Editing a minibinder against a bacterial helix-turn-helix protein

The target was a bacterial DNA-binding helix-turn-helix protein.

Target sequence: MDQLTDVLVAISHPSRRAIIGKLAESGPTRFTDIAKQFDVALNAVTKHLKLLERAGLINREKQGREVLISFKAEPLREVAGWMHEYERFWNERLDQFERYFKEKKK

Starting binder sequence: SSEIERLIGEIFSGELPRKARKRVRRIVRKYADIMDPEDREIARQMLSKLDKIERAFKNAEEEVIKAIVAFLRQ

Backbone model:
């Protein structure tokens, strides 16, 4: 599974979107504080964070006994860039489609 | 966080396929009188593909996203 797929899978769930939104606002956050804030079981938070980490959207860093979770925006920027390139591709395809009919009508 | 919200909105808005669908429909309306059955089928296939893409992003679930990515990469 490639990076684009991993990112889209990671951000497809409302809870995961809420987690990265909070991390972006607050900066590095303790794992246990994430669980408390979202009122979900620790195993559910662990699953969410594994998917976010696989997508490259978070880092985990140990600080003593605590694990700090921080947000990384770069994979989202790459996906957004890919979406803009796909828009250009469709515009070109539709330009060709319309030109076909303009020539046919002559 | 504003940038992040904008990026997420761009990814899940469905605006790209929606704009493309509108343009396909405009082409069909403009050239309807010279479209043969094969031309109409091509337009129908474009509309179907774009509708699937739009719905998939708007109703994003893990398996649907995987299917869309596979579809978009063919």

All structures, and every verdict on whether an edit helped, hurt or preserved binding, were computed rather than measured.

The starting binder served as the baseline for p.Leu7Tyr/p.Lys30Pro. Leu7, in helix 1, rested against target Leu76, while Lys30, in helix 2, grazed target Glu98. The model indicated severely impaired binding. No reliable pose emerged, so contacts could not explain the loss, though proline may have disrupted helix 2. Both edits were dropped.

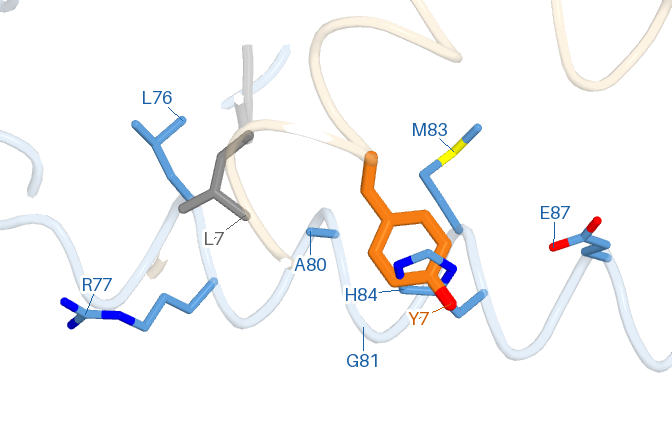
The p.Leu7Tyr edit overlaid on the baseline pose, with the old side chain gray, the new one orange, and target residues including Leu76, Ala80 and Met83 blue. Dashes in these pictures mark polar contacts in a single prediction; the text counts only contacts that most of the models share.

The next candidate was p.Glu5Met/p.Leu72Met. Glu5, in helix 1, had no stable partner, and Leu72, in helix 4, touched target Trp82 and Tyr86. Predicted binding moved upward, and this became the baseline. Met5 reached target Ile20, while Met72 kept the old contacts and added target Phe89. Flexible, nonpolar side chains probably covered more hydrophobic surface, but neither edit could be credited alone.

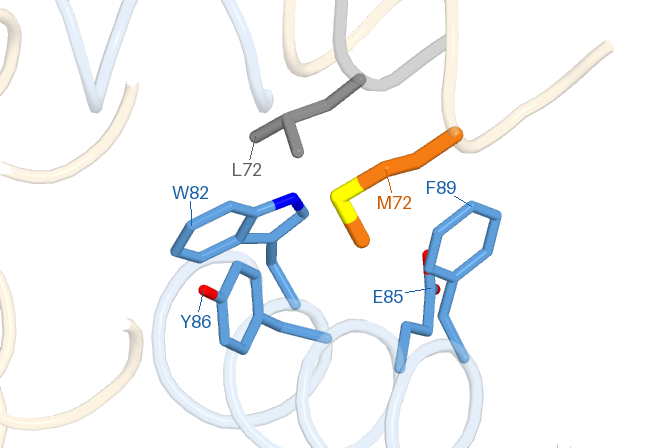
The p.Leu72Met edit beside target Trp82, Tyr86 and Phe89.

In p.Leu16Phe/p.Leu50Ile, the replaced residues were Leu16 of helix 2, against target Met83, Tyr86 and Glu87, and Leu50 of helix 3, against target Trp90. Compared with the baseline, the pair produced much looser modelled binding and was discarded. Phe16 traded target Met83 for Trp90, which Ile50 also touched. Added bulk and altered branching may have fitted poorly around that ring.

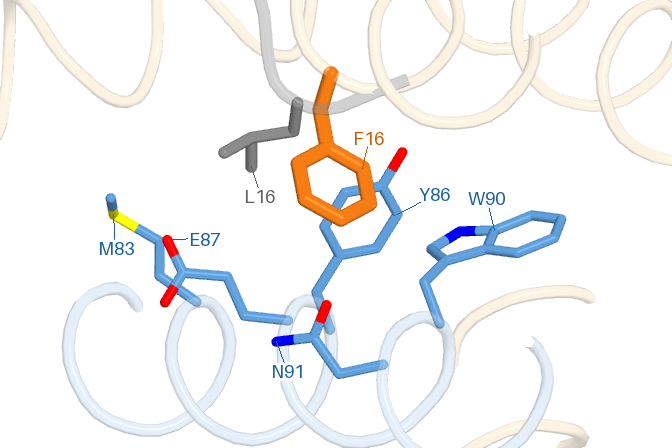
The p.Leu16Phe edit beside target Met83, Tyr86, Glu87 and Trp90.

Next, p.Ala20Leu/p.Leu50Tyr enlarged residues in helices 2 and 3 that both touched target Trp90. Following these edits, predicted binding was reduced, and the baseline stood. Both new side chains still met Trp90, and Leu20 also reached target Leu94, but binder Phe12 lost target Leu8 and Arg17. Extra bulk may have shifted the binder.

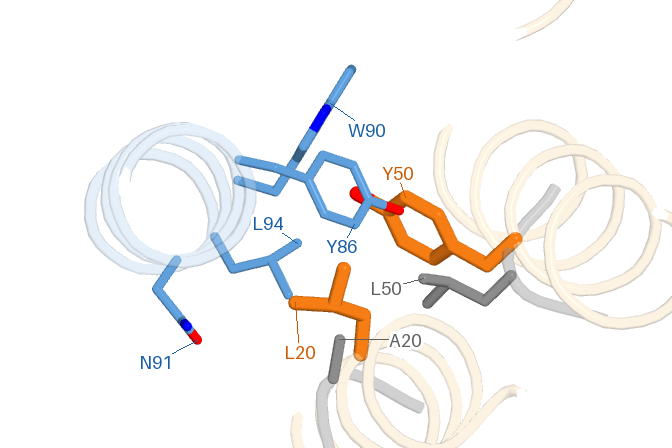
The p.Ala20Leu/p.Leu50Tyr edits around target Tyr86, Trp90 and Leu94.

Then p.Ala20Leu was tried alone, again replacing the alanine beside target Trp90. The model reported improved binding, making this the baseline. Leu20 lay against Trp90, and binder Arg23 gained hydrogen bonds to target Asn91. Leucine probably filled the space by the ring better than alanine. Separating the edits also implicated Tyr50 in the preceding loss, at least alongside Leu20.

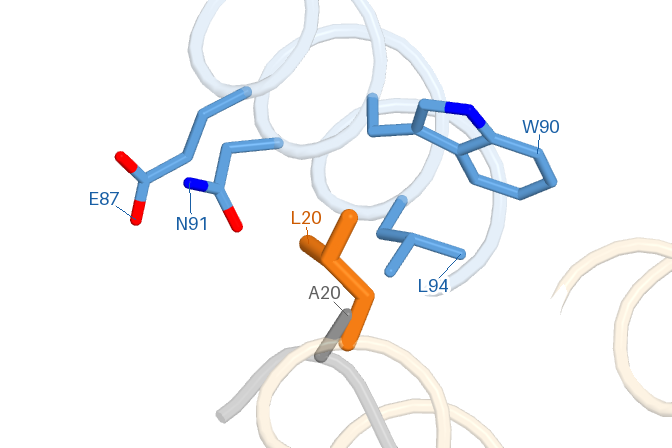
The p.Ala20Leu edit beside target Trp90, Asn91 and Leu94.

The candidate p.Tyr31Trp/p.Asp36Ala replaced Tyr31 of helix 2, which touched target Glu98, Phe101 and Lys105, and loop residue Asp36, which formed a salt bridge with target Lys104. Predicted binding moved in neither direction, so the baseline remained. Trp31 added a hydrogen bond to target Glu98 and contact with Lys102, while Ala36 gave up the bridge. The effects may have cancelled, or both been small.

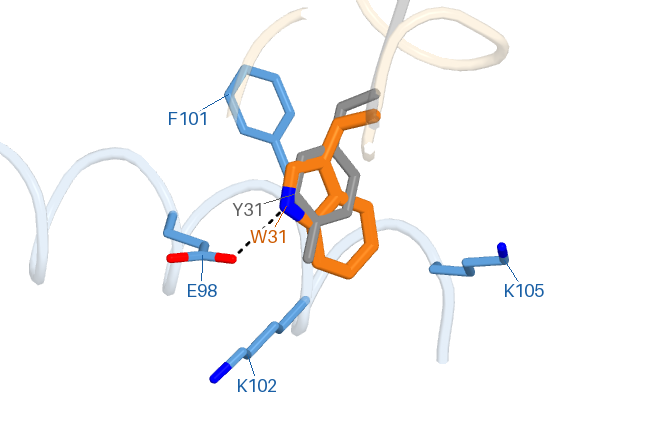
The p.Tyr31Trp edit beside target Glu98, Phe101, Lys102 and Lys105.

Both edits of p.Lys19Phe/p.Arg23Lys fell in helix 2. Lys19 paired with target Glu87, while Arg23 hydrogen-bonded to target Asn91, leaned on Leu94 and bridged to Asp95 and Glu98. Against the baseline, the pair gave far looser computed binding and was rejected. Phe19 merely brushed target Asn91, and Lys23 lost Glu98 and the Asn91 backbone. Thinning this polar network was the likely cost.

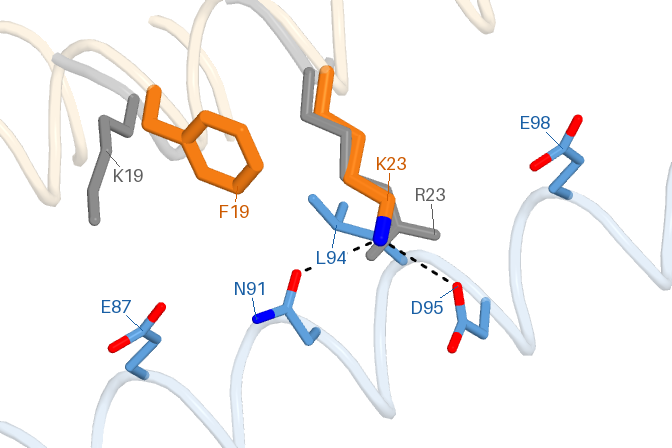
The p.Lys19Phe/p.Arg23Lys edits facing target Glu87, Asn91, Asp95 and Glu98.

The edit p.Ile34Val shortened a loop residue that touched target Phe101, Lys104 and Lys105. Afterward, predicted binding was essentially unaltered, and Ile34 stayed. Valine preserved those contacts and the backbone hydrogen bond to target Lys104, suggesting that the extra carbon of isoleucine contributed little.

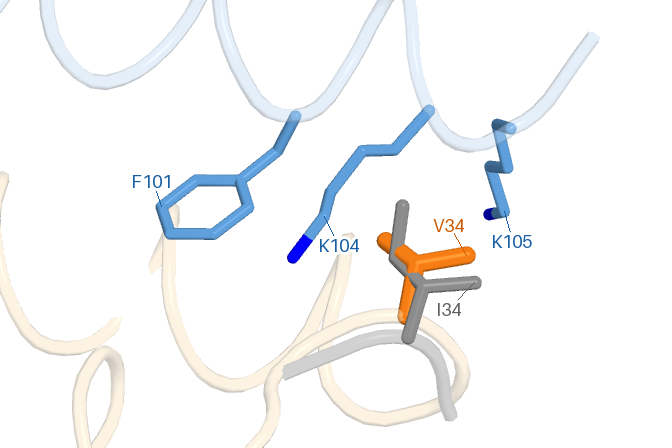
The p.Ile34Val edit beside target Phe101, Lys104 and Lys105.

Next came p.Asp39Glu/p.Glu62Val. Asp39, in helix 3, hydrogen-bonded to target Tyr100, touched Phe101 and paired with Lys104, while Glu62, in helix 4, lay against target Val9. The model indicated impaired binding, and neither edit was kept. Glu39 retained its partners, but Val62 only skimmed target Val9 and Ser12. Either the shorter reach of valine or the accommodation of a longer acid could have been responsible.

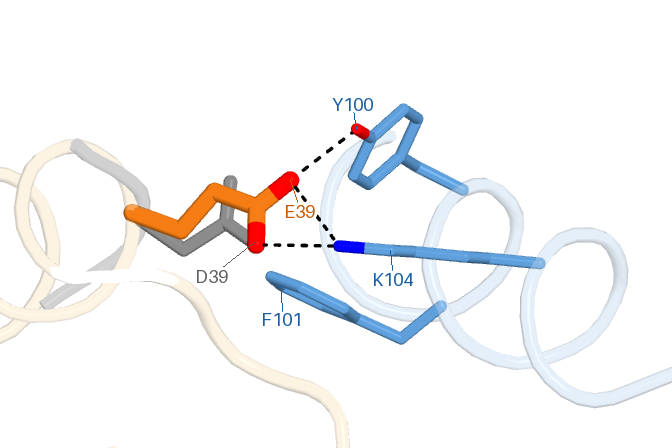
The p.Asp39Glu edit beside target Tyr100, Phe101 and Lys104.

The pair p.Ala43Arg/p.Met72Leu changed Ala43 of helix 3, against target Phe97, and Met72 of helix 4, against target Trp82 and Tyr86. Predicted binding moved sharply downward, leaving the baseline in place. Leu72 kept the same partners, whereas Arg43 found no lasting contact. A long, charged side chain probably suited the Phe97 surface poorly, although undoing the earlier methionine edit may also have mattered.

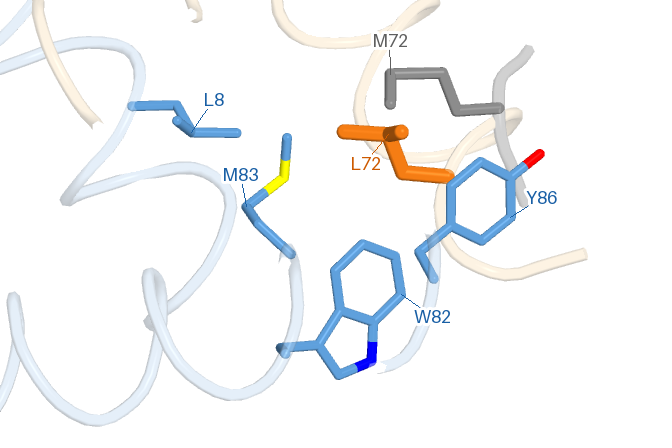
The p.Met72Leu edit beside target Trp82, Met83 and Tyr86.

In p.Ile4Leu/p.Ile65Val, the old residues were Ile4 of helix 1, touching target Leu76, and Ile65 of helix 4, touching target Leu8, Val9 and Ser12. The candidate gave modelled binding roughly equivalent to the baseline and was not adopted. Leu4 added target Arg77, and Val65 lost Ser12. Both kept their hydrophobic partners, which plausibly explained the tolerance.

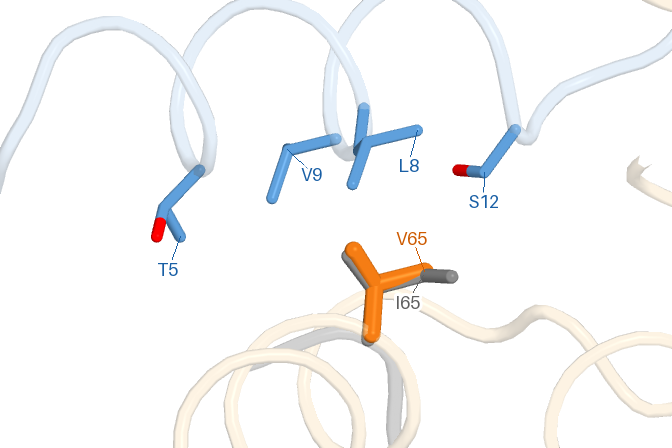
The p.Ile65Val edit beside target Leu8, Val9 and Ser12.

The candidate p.Ile8Met/p.Met46Leu altered Ile8 of helix 1, nestled among target Ile11, Arg17 and Leu76, and Met46 of helix 3, spanning target Trp90, Leu94 and Phe97. Following these edits, predicted binding was greatly reduced, and both were dropped. Met8 scarcely reached Leu76, and Leu46 held only Trp90. Hydrophobicity alone was apparently insufficient without a matching shape.

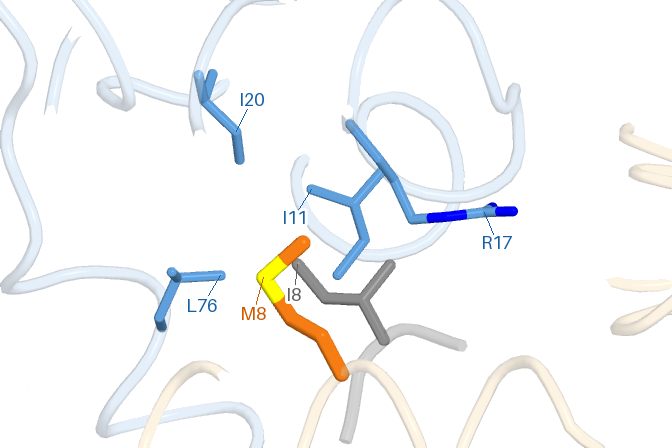
The p.Ile8Met edit among target Ile11, Arg17, Ile20 and Leu76.

Within helix 3, p.Ile42Val/p.Leu50Ala trimmed Ile42, which touched target Phe97, and Leu50, which touched target Trp90. The model reported strongly impaired binding, so the baseline held. Val42 still met Phe97, but Ala50 no longer engaged the target. A gap beside Trp90 was a likely cause, though the edits were not separated.

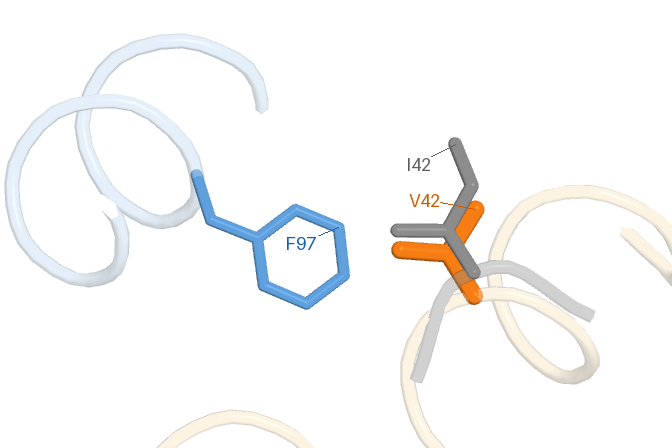
The p.Ile42Val edit beside target Phe97.

With p.Ile27Tyr/p.Met46Phe, rings replaced Ile27 of helix 2, which contacted target Leu94, Phe97, Glu98 and Phe101, and Met46 of helix 3, which contacted target Trp90, Leu94 and Phe97. Predicted binding went steeply downward, and the candidate was discarded. The binder could not be placed reliably, leaving no contacts to interpret. The rings may have overcrowded a closely packed region.

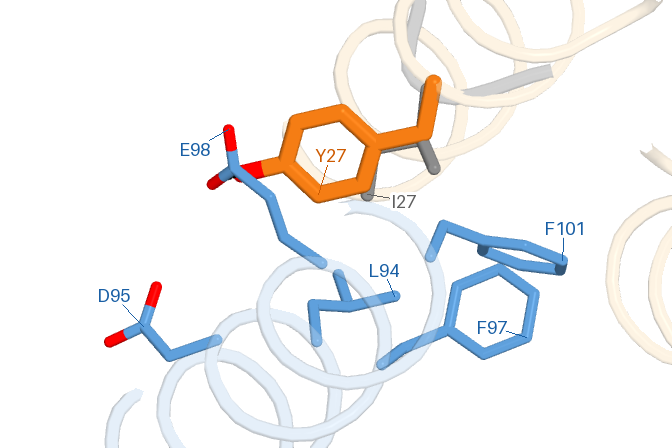
The p.Ile27Tyr edit with target Leu94, Phe97, Glu98 and Phe101.

The single edit p.Ile11Val shortened a helix 1 residue resting on target Met83. Compared with the baseline, it produced looser computed binding, and isoleucine was retained. Val11 made only glancing contact with target Leu8 and Met83. The same substitution had been tolerated at binder position 34, but here the extra carbon seemed necessary to reach the target.

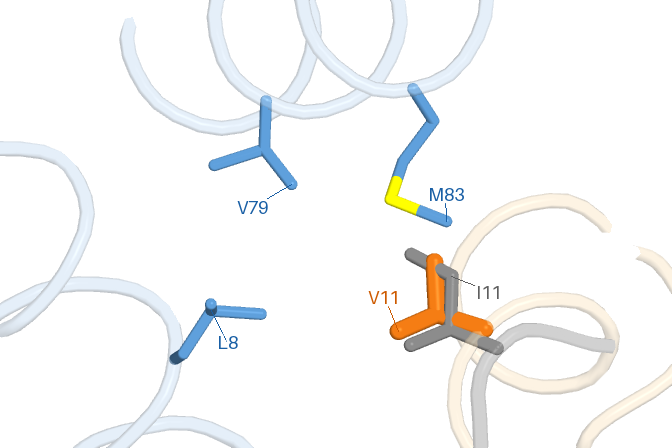
The p.Ile11Val edit beside target Leu8, Val79 and Met83.

Next was p.Leu7Phe/p.Arg73Gln. Leu7, in helix 1, by then touched target Ala80, and Arg73, in helix 4, formed a salt bridge with target Asp2. Following the edits, predicted binding was enhanced, and the candidate became the baseline. Phe7 covered target Val79 as well as Ala80, while Gln73 lost the bridge and only grazed the target. Broader nonpolar packing plausibly helped, but neither edit was tested alone.

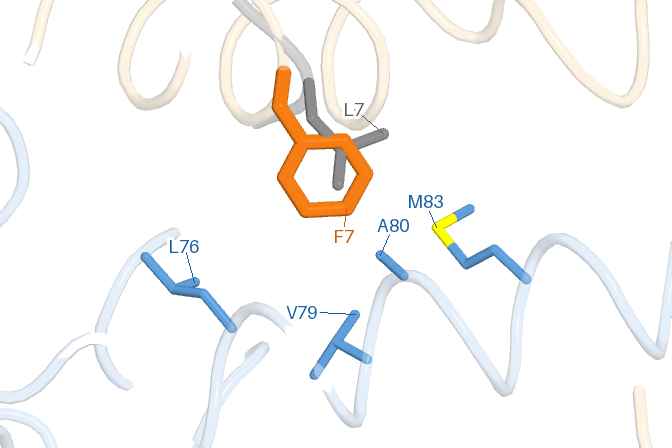
The p.Leu7Phe edit beside target Leu76, Val79, Ala80 and Met83.

The pair p.Lys19Arg/p.Arg23Lys swapped basic residues in helix 2, where Lys19 paired with target Glu87 and Arg23 engaged target Asn91, Leu94, Asp95 and Glu98. The model indicated severely impaired binding, and the swap was rejected. Arg19 kept its salt bridge, but Lys23 again lost Glu98 and the Asn91 backbone. This repetition suggested that position 23 needed the reach and hydrogen-bonding capacity of arginine, although p.Arg23Lys was never isolated.

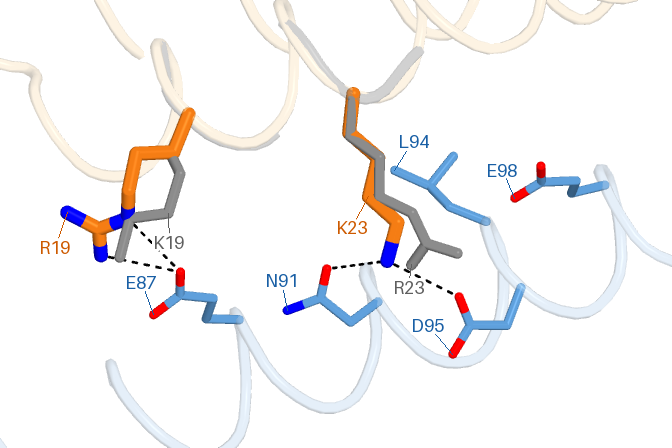
The p.Lys19Arg/p.Arg23Lys edits facing target Glu87, Asn91, Asp95 and Glu98.

Also in helix 2, p.Leu16Met/p.Tyr31His replaced Leu16, against target Met83 and Glu87, and Tyr31, against target Glu98 and Phe101. Predicted binding showed no clear shift, and the baseline stayed. Met16 added target Tyr86, while His31 kept only Phe101. A small gain may have balanced a small loss.

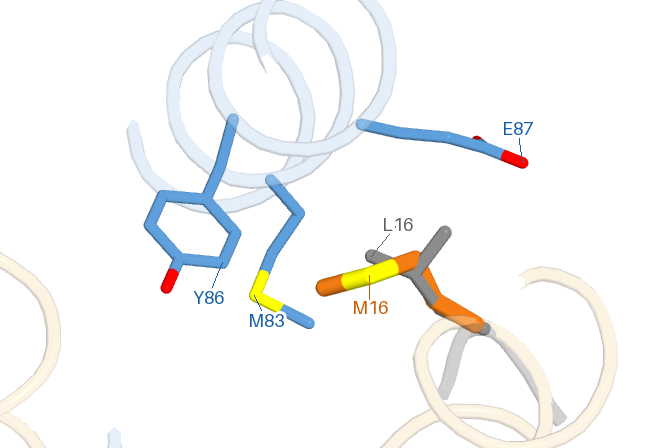
The p.Leu16Met edit beside target Met83, Tyr86 and Glu87.

The candidate p.Tyr31His/p.Ile34Val revisited Tyr31, on target Glu98 and Phe101, and loop residue Ile34, on target Phe101, Lys104 and Lys105. It produced modelled binding about equivalent to the baseline and was not carried forward. His31 hydrogen-bonded to target Glu98, and Val34 kept the backbone bond to Lys104. Both still touched Phe101, which probably mattered more than their exact size.

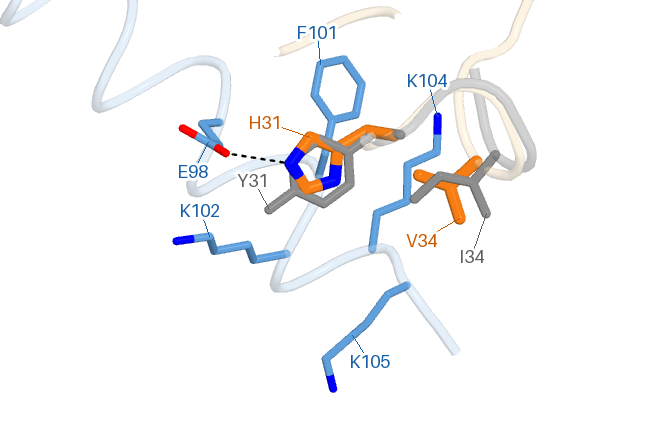
The p.Tyr31His/p.Ile34Val edits beside target Glu98, Phe101, Lys104 and Lys105.

The best design overall carried p.Glu5Met/p.Leu7Phe/p.Ala20Leu/p.Leu72Met/p.Arg73Gln. Its predicted binding was far better than that of the starting binder, and its interface was modelled with confidence.

Final binder sequence: SSEIMRFIGEIFSGELPRKLRKRVRRIVRKYADIMDPEDREIARQMLSKLDKIERAFKNAEEEVIKAIVAFMQQ

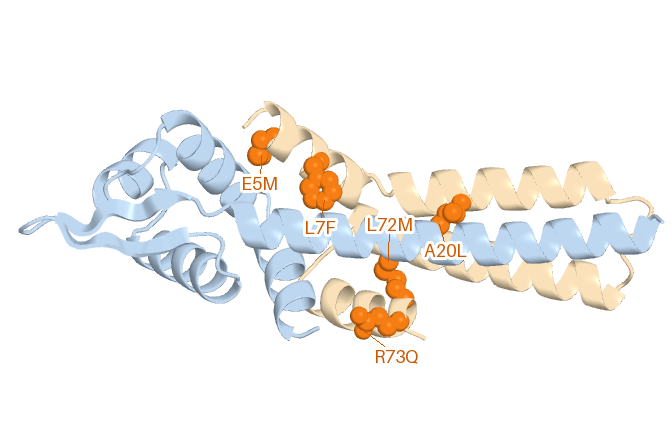
The whole final complex, with the target pale blue, the binder pale orange and the side chains that differ from the start as orange spheres.

The predictions favored closely fitted nonpolar side chains along the target's helices. In binder helix 1, that meant Phe7 over target Val79 and Ala80, Ile8 against target Ile11 and Leu76, and Ile11 reaching target Met83. Binder Met5 and Met72 were favored as a pair, the latter lying on target Trp82 and Tyr86. Around target Trp90, the preferred residues were leucines at binder positions 20 and 50, with Leu20 the only gain traced to a single edit. Binder Ile27, Ala43 and Met46 covered the adjoining strip of target Leu94, Phe97 and Phe101. The favored polar anchor was binder Arg23, linking target Asn91, Asp95 and Glu98.

Binder positions 4, 31, 34 and 65 accepted similar side chains without predicted gain. With the caution that most edits came in pairs, the predictions favored avoiding proline in helix 2, lysine at position 23, arginine at 43, shorter side chains at 11 and 50, and aromatic rings at 16, 27, 46 and 50.